# Shaping a two-helix binder for a ubiquitin-like domain

A phenylalanine juts from a strand of our target, a plant ubiquitin-like domain-containing protein. Its ring belongs to a patch of hydrophobic side chains, bordered by loops and a few acidic residues.

Target sequence: MRVVVESLTGTLFYIQVGNDATLADLKREIEAQQELPFDRLILILDTNCSLLMSDDGDGVSLVHCGVQDGSHIYLFFSPLDDGSAHHSGFTLPD

Starting binder, 64 residues: SNPSPAARLALIAYLKTLRKNIRILERSIKKMKKNGSSSKKIRIIERLLAVVKRRYREVKRALQ

Folding the sequences together gives this model.
């Protein structure tokens, strides 16, 4: 299945995964394709505004989360406690 | 110190995206509270919402 991912800046990209893919598989593909940190990805499914996070971890099937071909997913990043985005020597562009 | 016309258009588009993101995050928090999600999950998204709201104010200020 192919999903549309929208970054927090509004950039769209496609991720192709198998129909048996898990949340971990999707996050790995985002990490590989976009060079983004797996551990910081926060994904929200557009259809129901559901946080894609299982209590049993990232091994949950995407289909069981309600993801299907053509699904739109919003991508955010977990905030860093060390201030890397706000107070480190490296800040995000405004 | 005014942004160029091209930069201004980019900031306007970014502001619209940030407003959309705020709505998405607010709806996700509301649903999680209704469904009894863990307070840890809710606090993660609440912290993210605060960051996005701060960015929204910064971009709005750059546009006037």
């Amino acid at each position: 299945m192919r999903v549309v991912v929208e970054s927090l800046t509004g950039t769209l990209f496609y991720i192709q995964v198998g129909n048996d893919a898990t949340l971990a598989d999707l996050k790995r593909e985002i990490e590989a394709q976009q060079e983004l940190p797996f551990d910081r990805l926060i994904l929200i499914l557009d259809t129901n505004c559901s946080l894609l996070m299982s209590d049993d971890g990232d091994g949950v099937s995407l289909v069981h989360c309600g993801v299907q071909d053509g699904s739109h997913i919003y991508l955010f990043f977990s905030p860093l406690d060390d201030g890397s985005a706000h107070h480190s020597g490296f800040t995000l562009p405004d | 110190s005014n942004p160029s016309p091209a930069a201004r258009l980019a900031l306007i588009a970014y502001l619209k995206t940030l407003r959309k993101n705020i709505r998405i995050l607010e709806r996700s928090i509301k649903k999680m509270k209704k469904n009894g999600s863990s307070s840890k999950k809710i606090r993660i998204i609440e912290r993210l919402l605060a960051v996005v709201k701060r960015r929204y104010r910064e971009v709005k200020r750059a546009l006037q």

The binder reaches that ring, target Phe76, with both helices. Helix 1 runs from the target's Leu8 loop to its Cys49 loop, while helix 2 covers target Ile42, Leu51 and Met53.

Each round applies mutations to the working design, the best binder so far. Every structure and every effect on binding here is computed, and none comes from an experiment.

## Round 1: I24W and I45W

Do I24W and I45W make a stronger binder, a weaker one, or no difference?

Prediction: A much weaker binder.

Binder Ile24 nestles against target Ile44, Tyr74 and Phe76, and binder Ile45 rests on target Leu51. With tryptophans at both positions, no reliable bound arrangement emerges. The big rings probably overcrowd the interface, though either could be responsible.

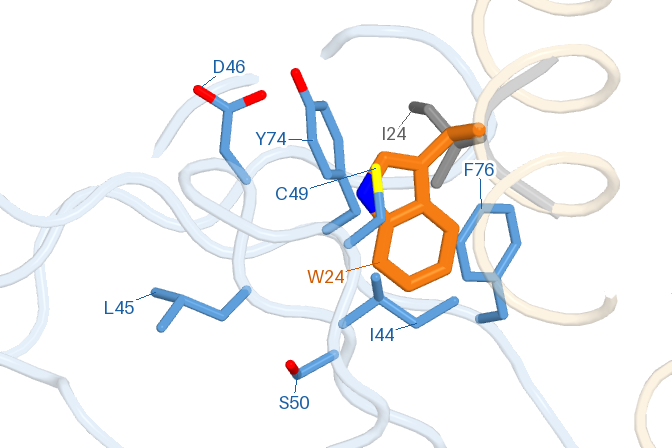
I24W overlaid on the earlier pose, with the old side chain gray, the new one orange, and target residues including Ile44, Tyr74 and Phe76 blue. Throughout, dashed lines are the polar contacts of just the one model drawn; the discussion ignores those that don't recur across predictions.

## Round 2: R27V and I44S

Is R27V with I44S an upgrade over the working design?

Prediction: No, it's a sideways move.

Valine at binder position 27 touches target Cys49 as arginine does, suggesting that this contact needs no charge. Binder Ile44 only grazes target Ile42, so serine has little to lose. Binder Leu48 also reaches target Pro79, without a net benefit.

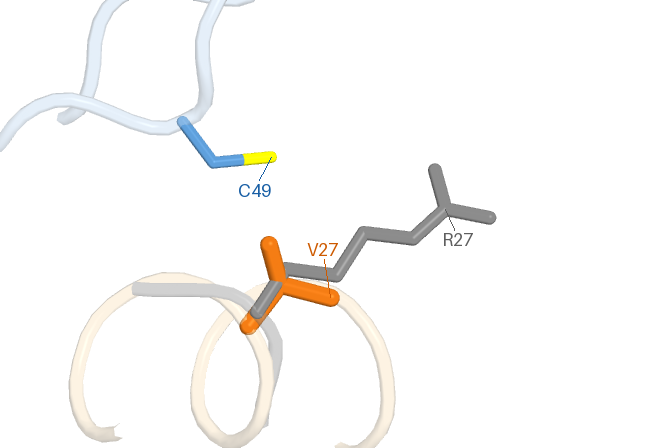
R27V beside target Cys49.

## Round 3: T17K and K20A

What would you expect from T17K together with K20A?

Prediction: Expect roughly unchanged binding.

Alanine removes the salt bridge from binder Lys20 to target Glu6. But binder position 17, previously resting on target Thr9, now stretches a lysine along target Leu8, Thr9 and Gly10 and pairs with Glu6 itself. One salt bridge plausibly stands in for the other.

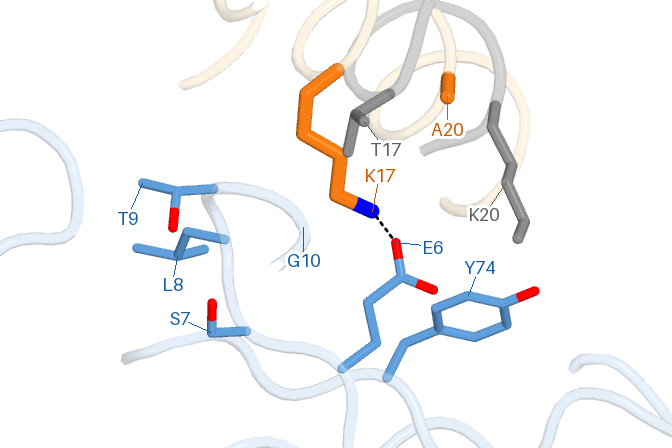
T17K and K20A near target Glu6, Leu8, Thr9 and Gly10.

## Round 4: K20L and R47L

Do K20L and R47L leave affinity intact?

Prediction: No, modelled affinity drops sharply.

Leucine cannot reproduce binder Lys20's salt bridge to target Glu6, and binder Arg47, which brushes target Pro79 and Asp81, loses its charge too. The variant has no dependable pose. Removing positive charges near acidic target residues may be the problem.

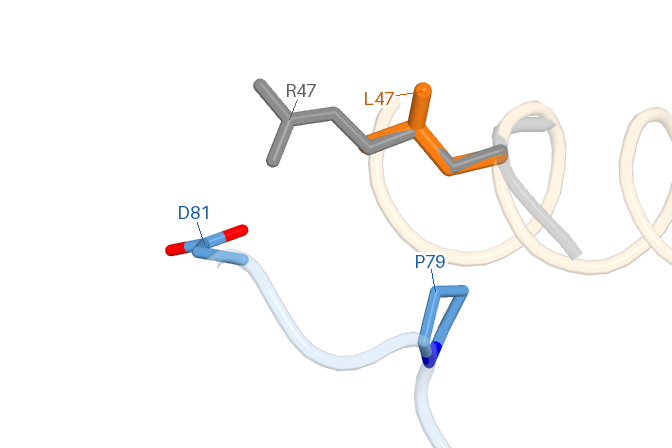
R47L overlaid on the earlier pose, near target Pro79 and Asp81.

## Round 5: K20I and R27L

Does K20I with R27L improve binding, or is it a liability?

Prediction: It's a serious liability.

Hydrophobic side chains replace binder Lys20, the partner of target Glu6, and binder Arg27, which lies against target Cys49. The binder's placement becomes uncertain. Unlike in round 3, no new lysine is available to Glu6, a possible cause that this pair cannot isolate.

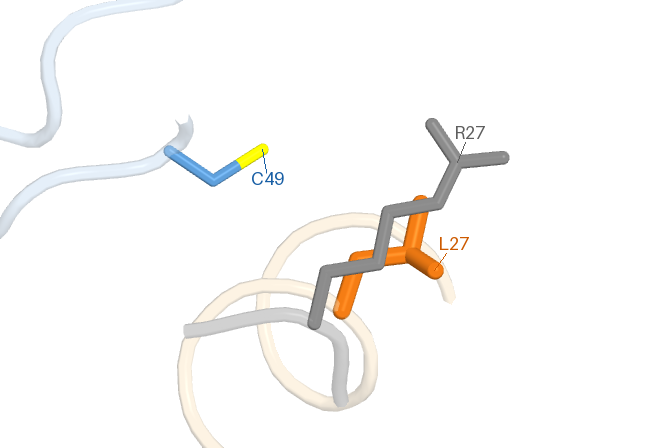
R27L next to target Cys49.

## Round 6: Y14W and I24T

Would a variant with Y14W and I24T bind less well than the working design?

Prediction: Yes, far less well.

Binder Tyr14 only skims target Asp94, whereas binder Ile24 sits in the hydrophobic patch. Smaller, polar threonine may cover that patch poorly. With no trustworthy pose to inspect, however, the new tryptophan remains a suspect too.

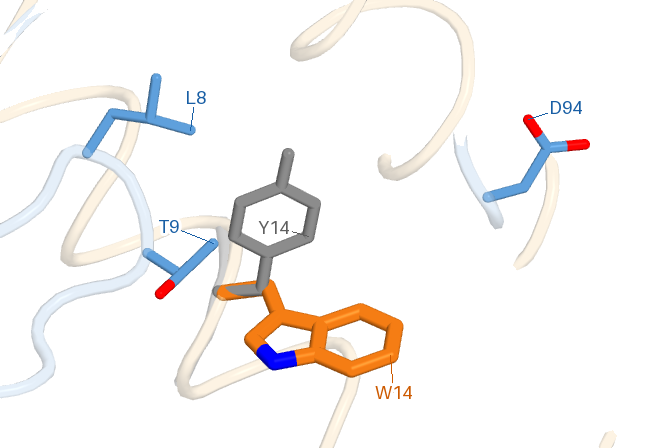
Y14W overlaid on the earlier pose, with target Leu8, Thr9 and Asp94.

## Round 7: L25F and L48Q

Where does L25F with L48Q belong: stronger binder, weaker binder, or no change?

Prediction: Weaker binder.

Phenylalanine at binder position 25 keeps leucine's contact with target Phe76 and adds target Ile44. Glutamine at binder position 48 holds on to target Ile42 but loses Phe76. Putting a polar amide on this greasy surface may cost more than the added ring returns.

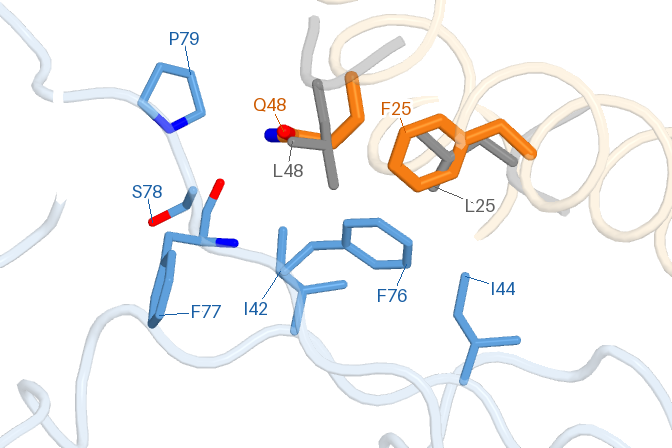
L48Q and L25F around target Ile42, Ile44 and Phe76.

## Round 8: I24Y and K41H

Are I24Y and K41H an upgrade for binding?

Prediction: No, they're a major downgrade.

Binder Lys41 lies along target Met53, hydrogen bonds to its backbone and pairs with target Asp55. Histidine is shorter and mostly neutral, while tyrosine brings bulk to binder Ile24's place on the strands. Either could explain why no convincing complex forms. The starting sequence remains the working design.

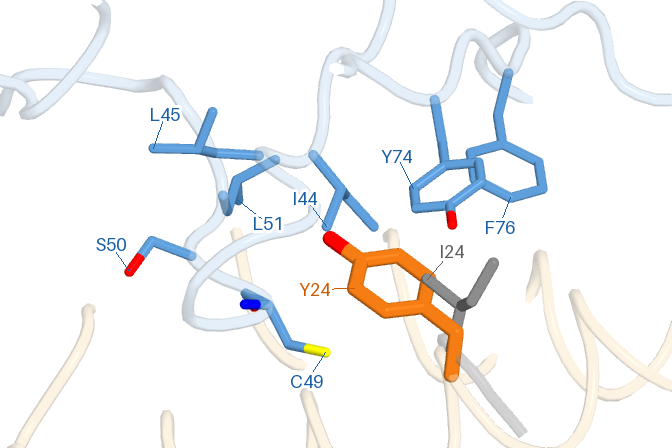
I24Y overlaid on the earlier pose, among target Ile44, Tyr74 and Phe76.

## Round 9: T17S and N21H

What should happen to binding with T17S and N21H?

Prediction: Expect much stronger binding.

Where binder Thr17 simply leans on target Thr9, serine hydrogen bonds to the backbone of target Leu8 and Gly10. Binder Asn21 bonds to the Leu8 backbone and touches target Phe76; histidine bonds to the backbone of target Ser7 instead, fitting its ring against Glu6, Leu8 and Phe76.

Binder Leu18 and Val52 also close around target Leu8, although binder Ile24 leaves Phe76. Loops expose backbone groups that need hydrogen bond partners, and together these mutations appear to supply them. Both enter the working design.

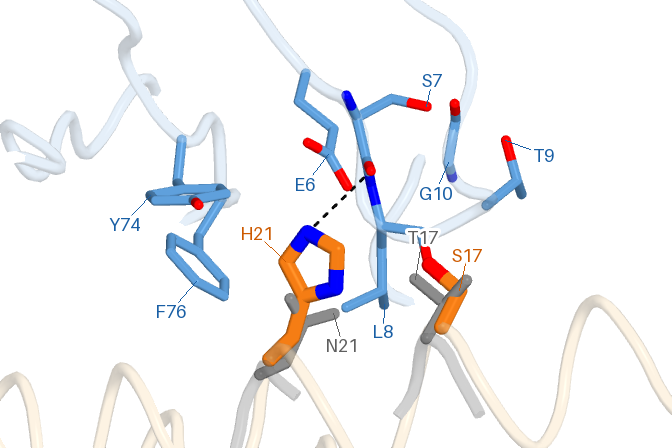
N21H and T17S with target Glu6 through Gly10 and Phe76.

## Round 10: R27L and K41I

Does affinity survive R27L and K41I?

Prediction: Yes, computed affinity is about the same.

Binder Leu27 preserves the contact with target Cys49. Binder Ile41 still touches target Met53 but gives up lysine's hydrogen bond and salt bridge. New packing, from binder Ile45 to target Ile42 and binder Leu48 to target Pro79, may compensate. Neither mutation is kept.

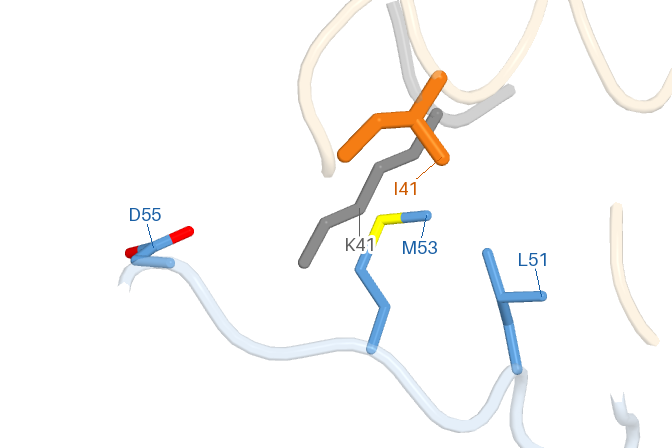
K41I near target Leu51, Met53 and Asp55.

## Round 11: I24Y and V51L

Are I24Y and V51L a help to binding or a liability?

Prediction: A large liability.

Binder Tyr24 retains target Ile44 and Tyr74, reaches Asp46 and bonds to the backbone of target Leu45. But the binder shifts, and its Arg27, Ser28 and Lys31 lose contacts with target Cys49 and Asn48. Binder position 51 touches target Pro79 either way, so the bulky tyrosine is the likelier cause.

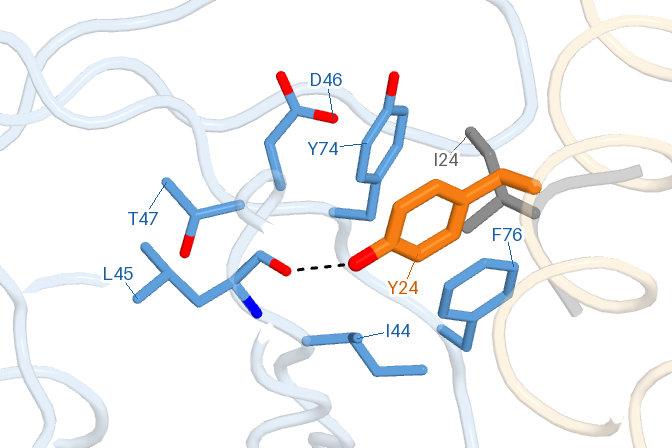
I24Y with target Ile44, Leu45, Asp46 and Tyr74.

## Round 12: L25M and V51F

Would L25M with V51F bind less well than the working design?

Prediction: Yes, less well.

Methionine at binder position 25 stays on target Phe76, but phenylalanine at binder position 51 loses valine's contact with target Pro79 and finds no lasting substitute. That loss, or methionine's flexibility, may outweigh a new hydrogen bond from binder His21 to the backbone of target Glu6.

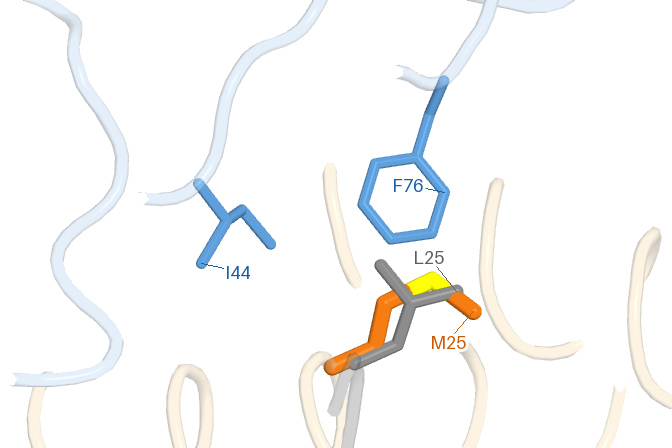
L25M beside target Ile44 and Phe76.

## Round 13: S17M and R27W

Stronger, weaker or unchanged: how does the binder fare with S17M and R27W?

Prediction: Much weaker.

Binder Met17 touches target Thr9 and Gly10 but has no hydroxyl to make serine's backbone hydrogen bonds, a likely source of the damage. Binder Trp27 stays on target Cys49. Elsewhere, binder Lys20, Ile24 and Lys31 lose target Tyr74, Ile44 and Ser50, respectively.

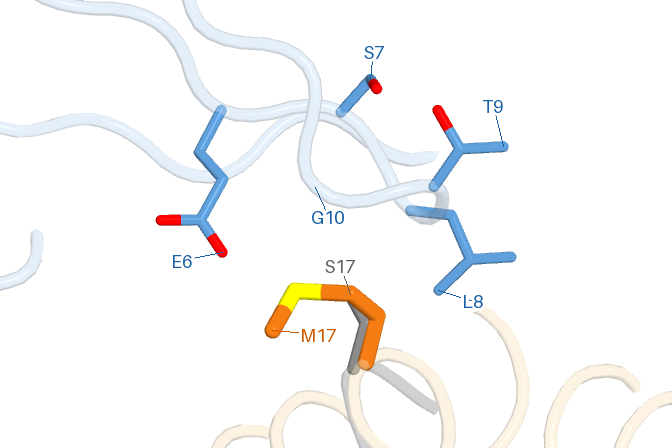
S17M alongside target Leu8, Thr9 and Gly10.

## Round 14: Y14L and K16R

Do Y14L and K16R upgrade the working design?

Prediction: No, this is a step sideways.

Leucine at binder position 14 meets target Thr9 just as tyrosine does, so the ring seems dispensable. Binder position 16 makes no persistent target contact as lysine or arginine. The working design stays as it is.

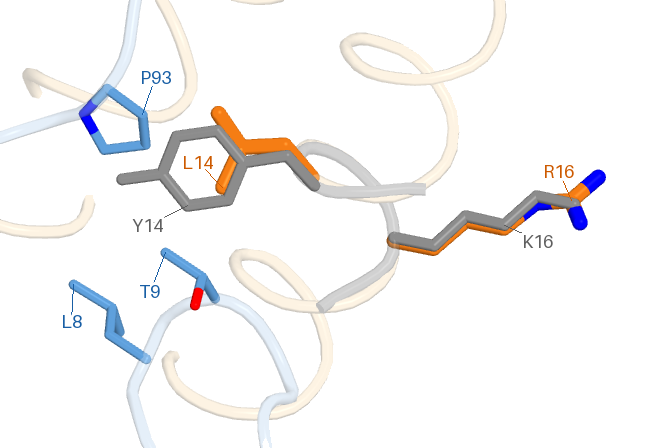
Y14L and K16R with target Leu8, Thr9 and Pro93.

## Round 15: K31N and K40R

What would you expect after applying K31N and K40R?

Prediction: Expect stronger binding, probably.

Binder Lys31 hydrogen bonds to target Ser50 and the backbone of target Asn48; asparagine keeps only the latter bond. Binder Arg40 just brushes target Met53, where lysine makes no regular contact. These contacts don't explain the gain. Both mutations join the working design.

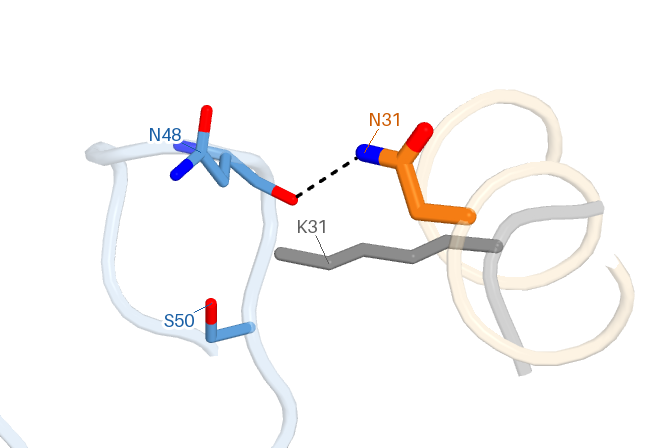
K31N near target Asn48 and Ser50.

## Round 16: H21Q and I44M

Is affinity preserved with H21Q and I44M?

Prediction: No, predicted affinity falls steeply.

Binder Gln21 still touches target Leu8 and Phe76, but loses histidine's contact with Glu6 and bonds to the backbone of target Leu8 rather than Ser7. Binder Tyr14 and Ser17 slip off target Thr9, and Ser17 loses its bond to target Gly10. Binder Met44 keeps target Met53 and adds Ile42, so the loosened loop looks the better explanation.

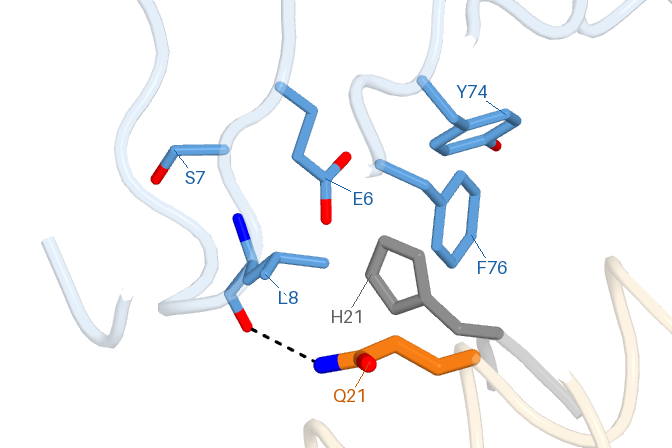
H21Q among target Glu6, Ser7, Leu8 and Phe76.

## Round 17: K41Y and I45Y

Do K41Y and I45Y improve binding or hinder it?

Prediction: They hinder it badly.

Binder Tyr41 lies against target Met53 and Asp55 without lysine's hydrogen bond or salt bridge. Binder Tyr45 adds target Ile44, but binder Met32 loses target Leu51. A new salt bridge from binder Arg40 to Asp55 brings no rescue. Since round 10 tolerates losing Lys41, crowding by the rings seems more likely than lost charge.

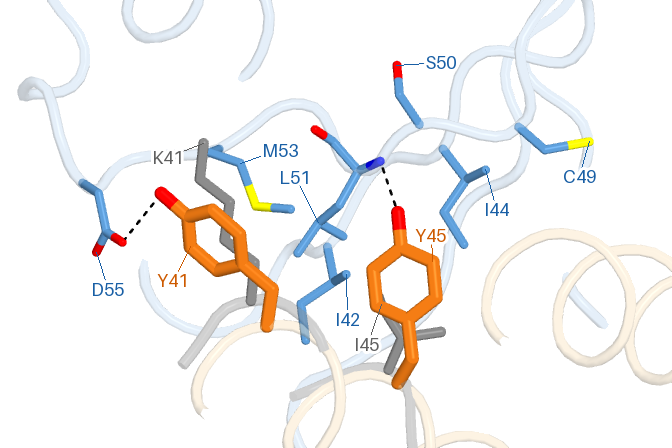
K41Y and I45Y with target Ile44, Leu51, Met53 and Asp55.

## What this target wants

The best design comes from round 15 and carries T17S, N21H, K31N and K40R. It is predicted to bind far better than the start, with a confidently modelled interface.

Final sequence: SNPSPAARLALIAYLKSLRKHIRILERSIKNMKKNGSSSRKIRIIERLLAVVKRRYREVKRALQ

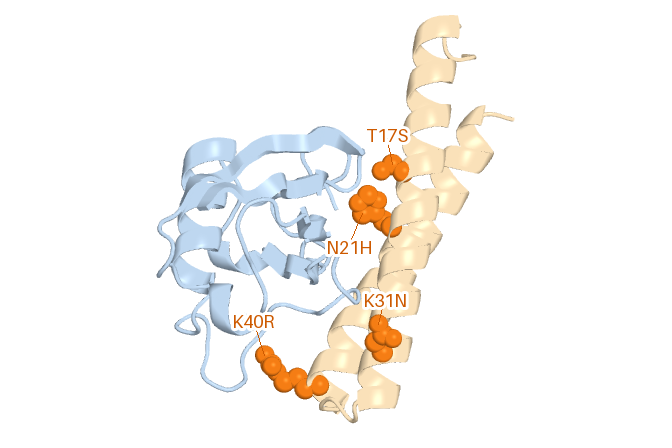
The final complex, with the target pale blue, the binder pale orange and the mutated side chains as orange spheres.

At the target's Leu8 loop, the predictions favor side chains that hydrogen bond to backbone: a small serine at binder position 17, paired with a histidine at 21 that also reaches target Phe76. Binder Ser28 and Asn31 do similar work at target Cys49 and Asn48, though Asn31's benefit cannot be separated from Arg40's.

Across the hydrophobic patch and its rim, they favor modest aliphatic side chains: binder Ile24, Leu25, Ile45, Leu48 and Val51. They also favor a lysine within reach of target Glu6. Binder positions 14, 16, 27 and 44 each tolerate some change, and position 41 accepts isoleucine alongside R27L.

The things to avoid, judging from paired mutations, are aromatic rings at binder positions 24 and 45, polar residues at 24 and 48, and replacements that disturb Ser17 or His21. In these models, a larger side chain that adds contacts locally often comes with losses elsewhere along the helices.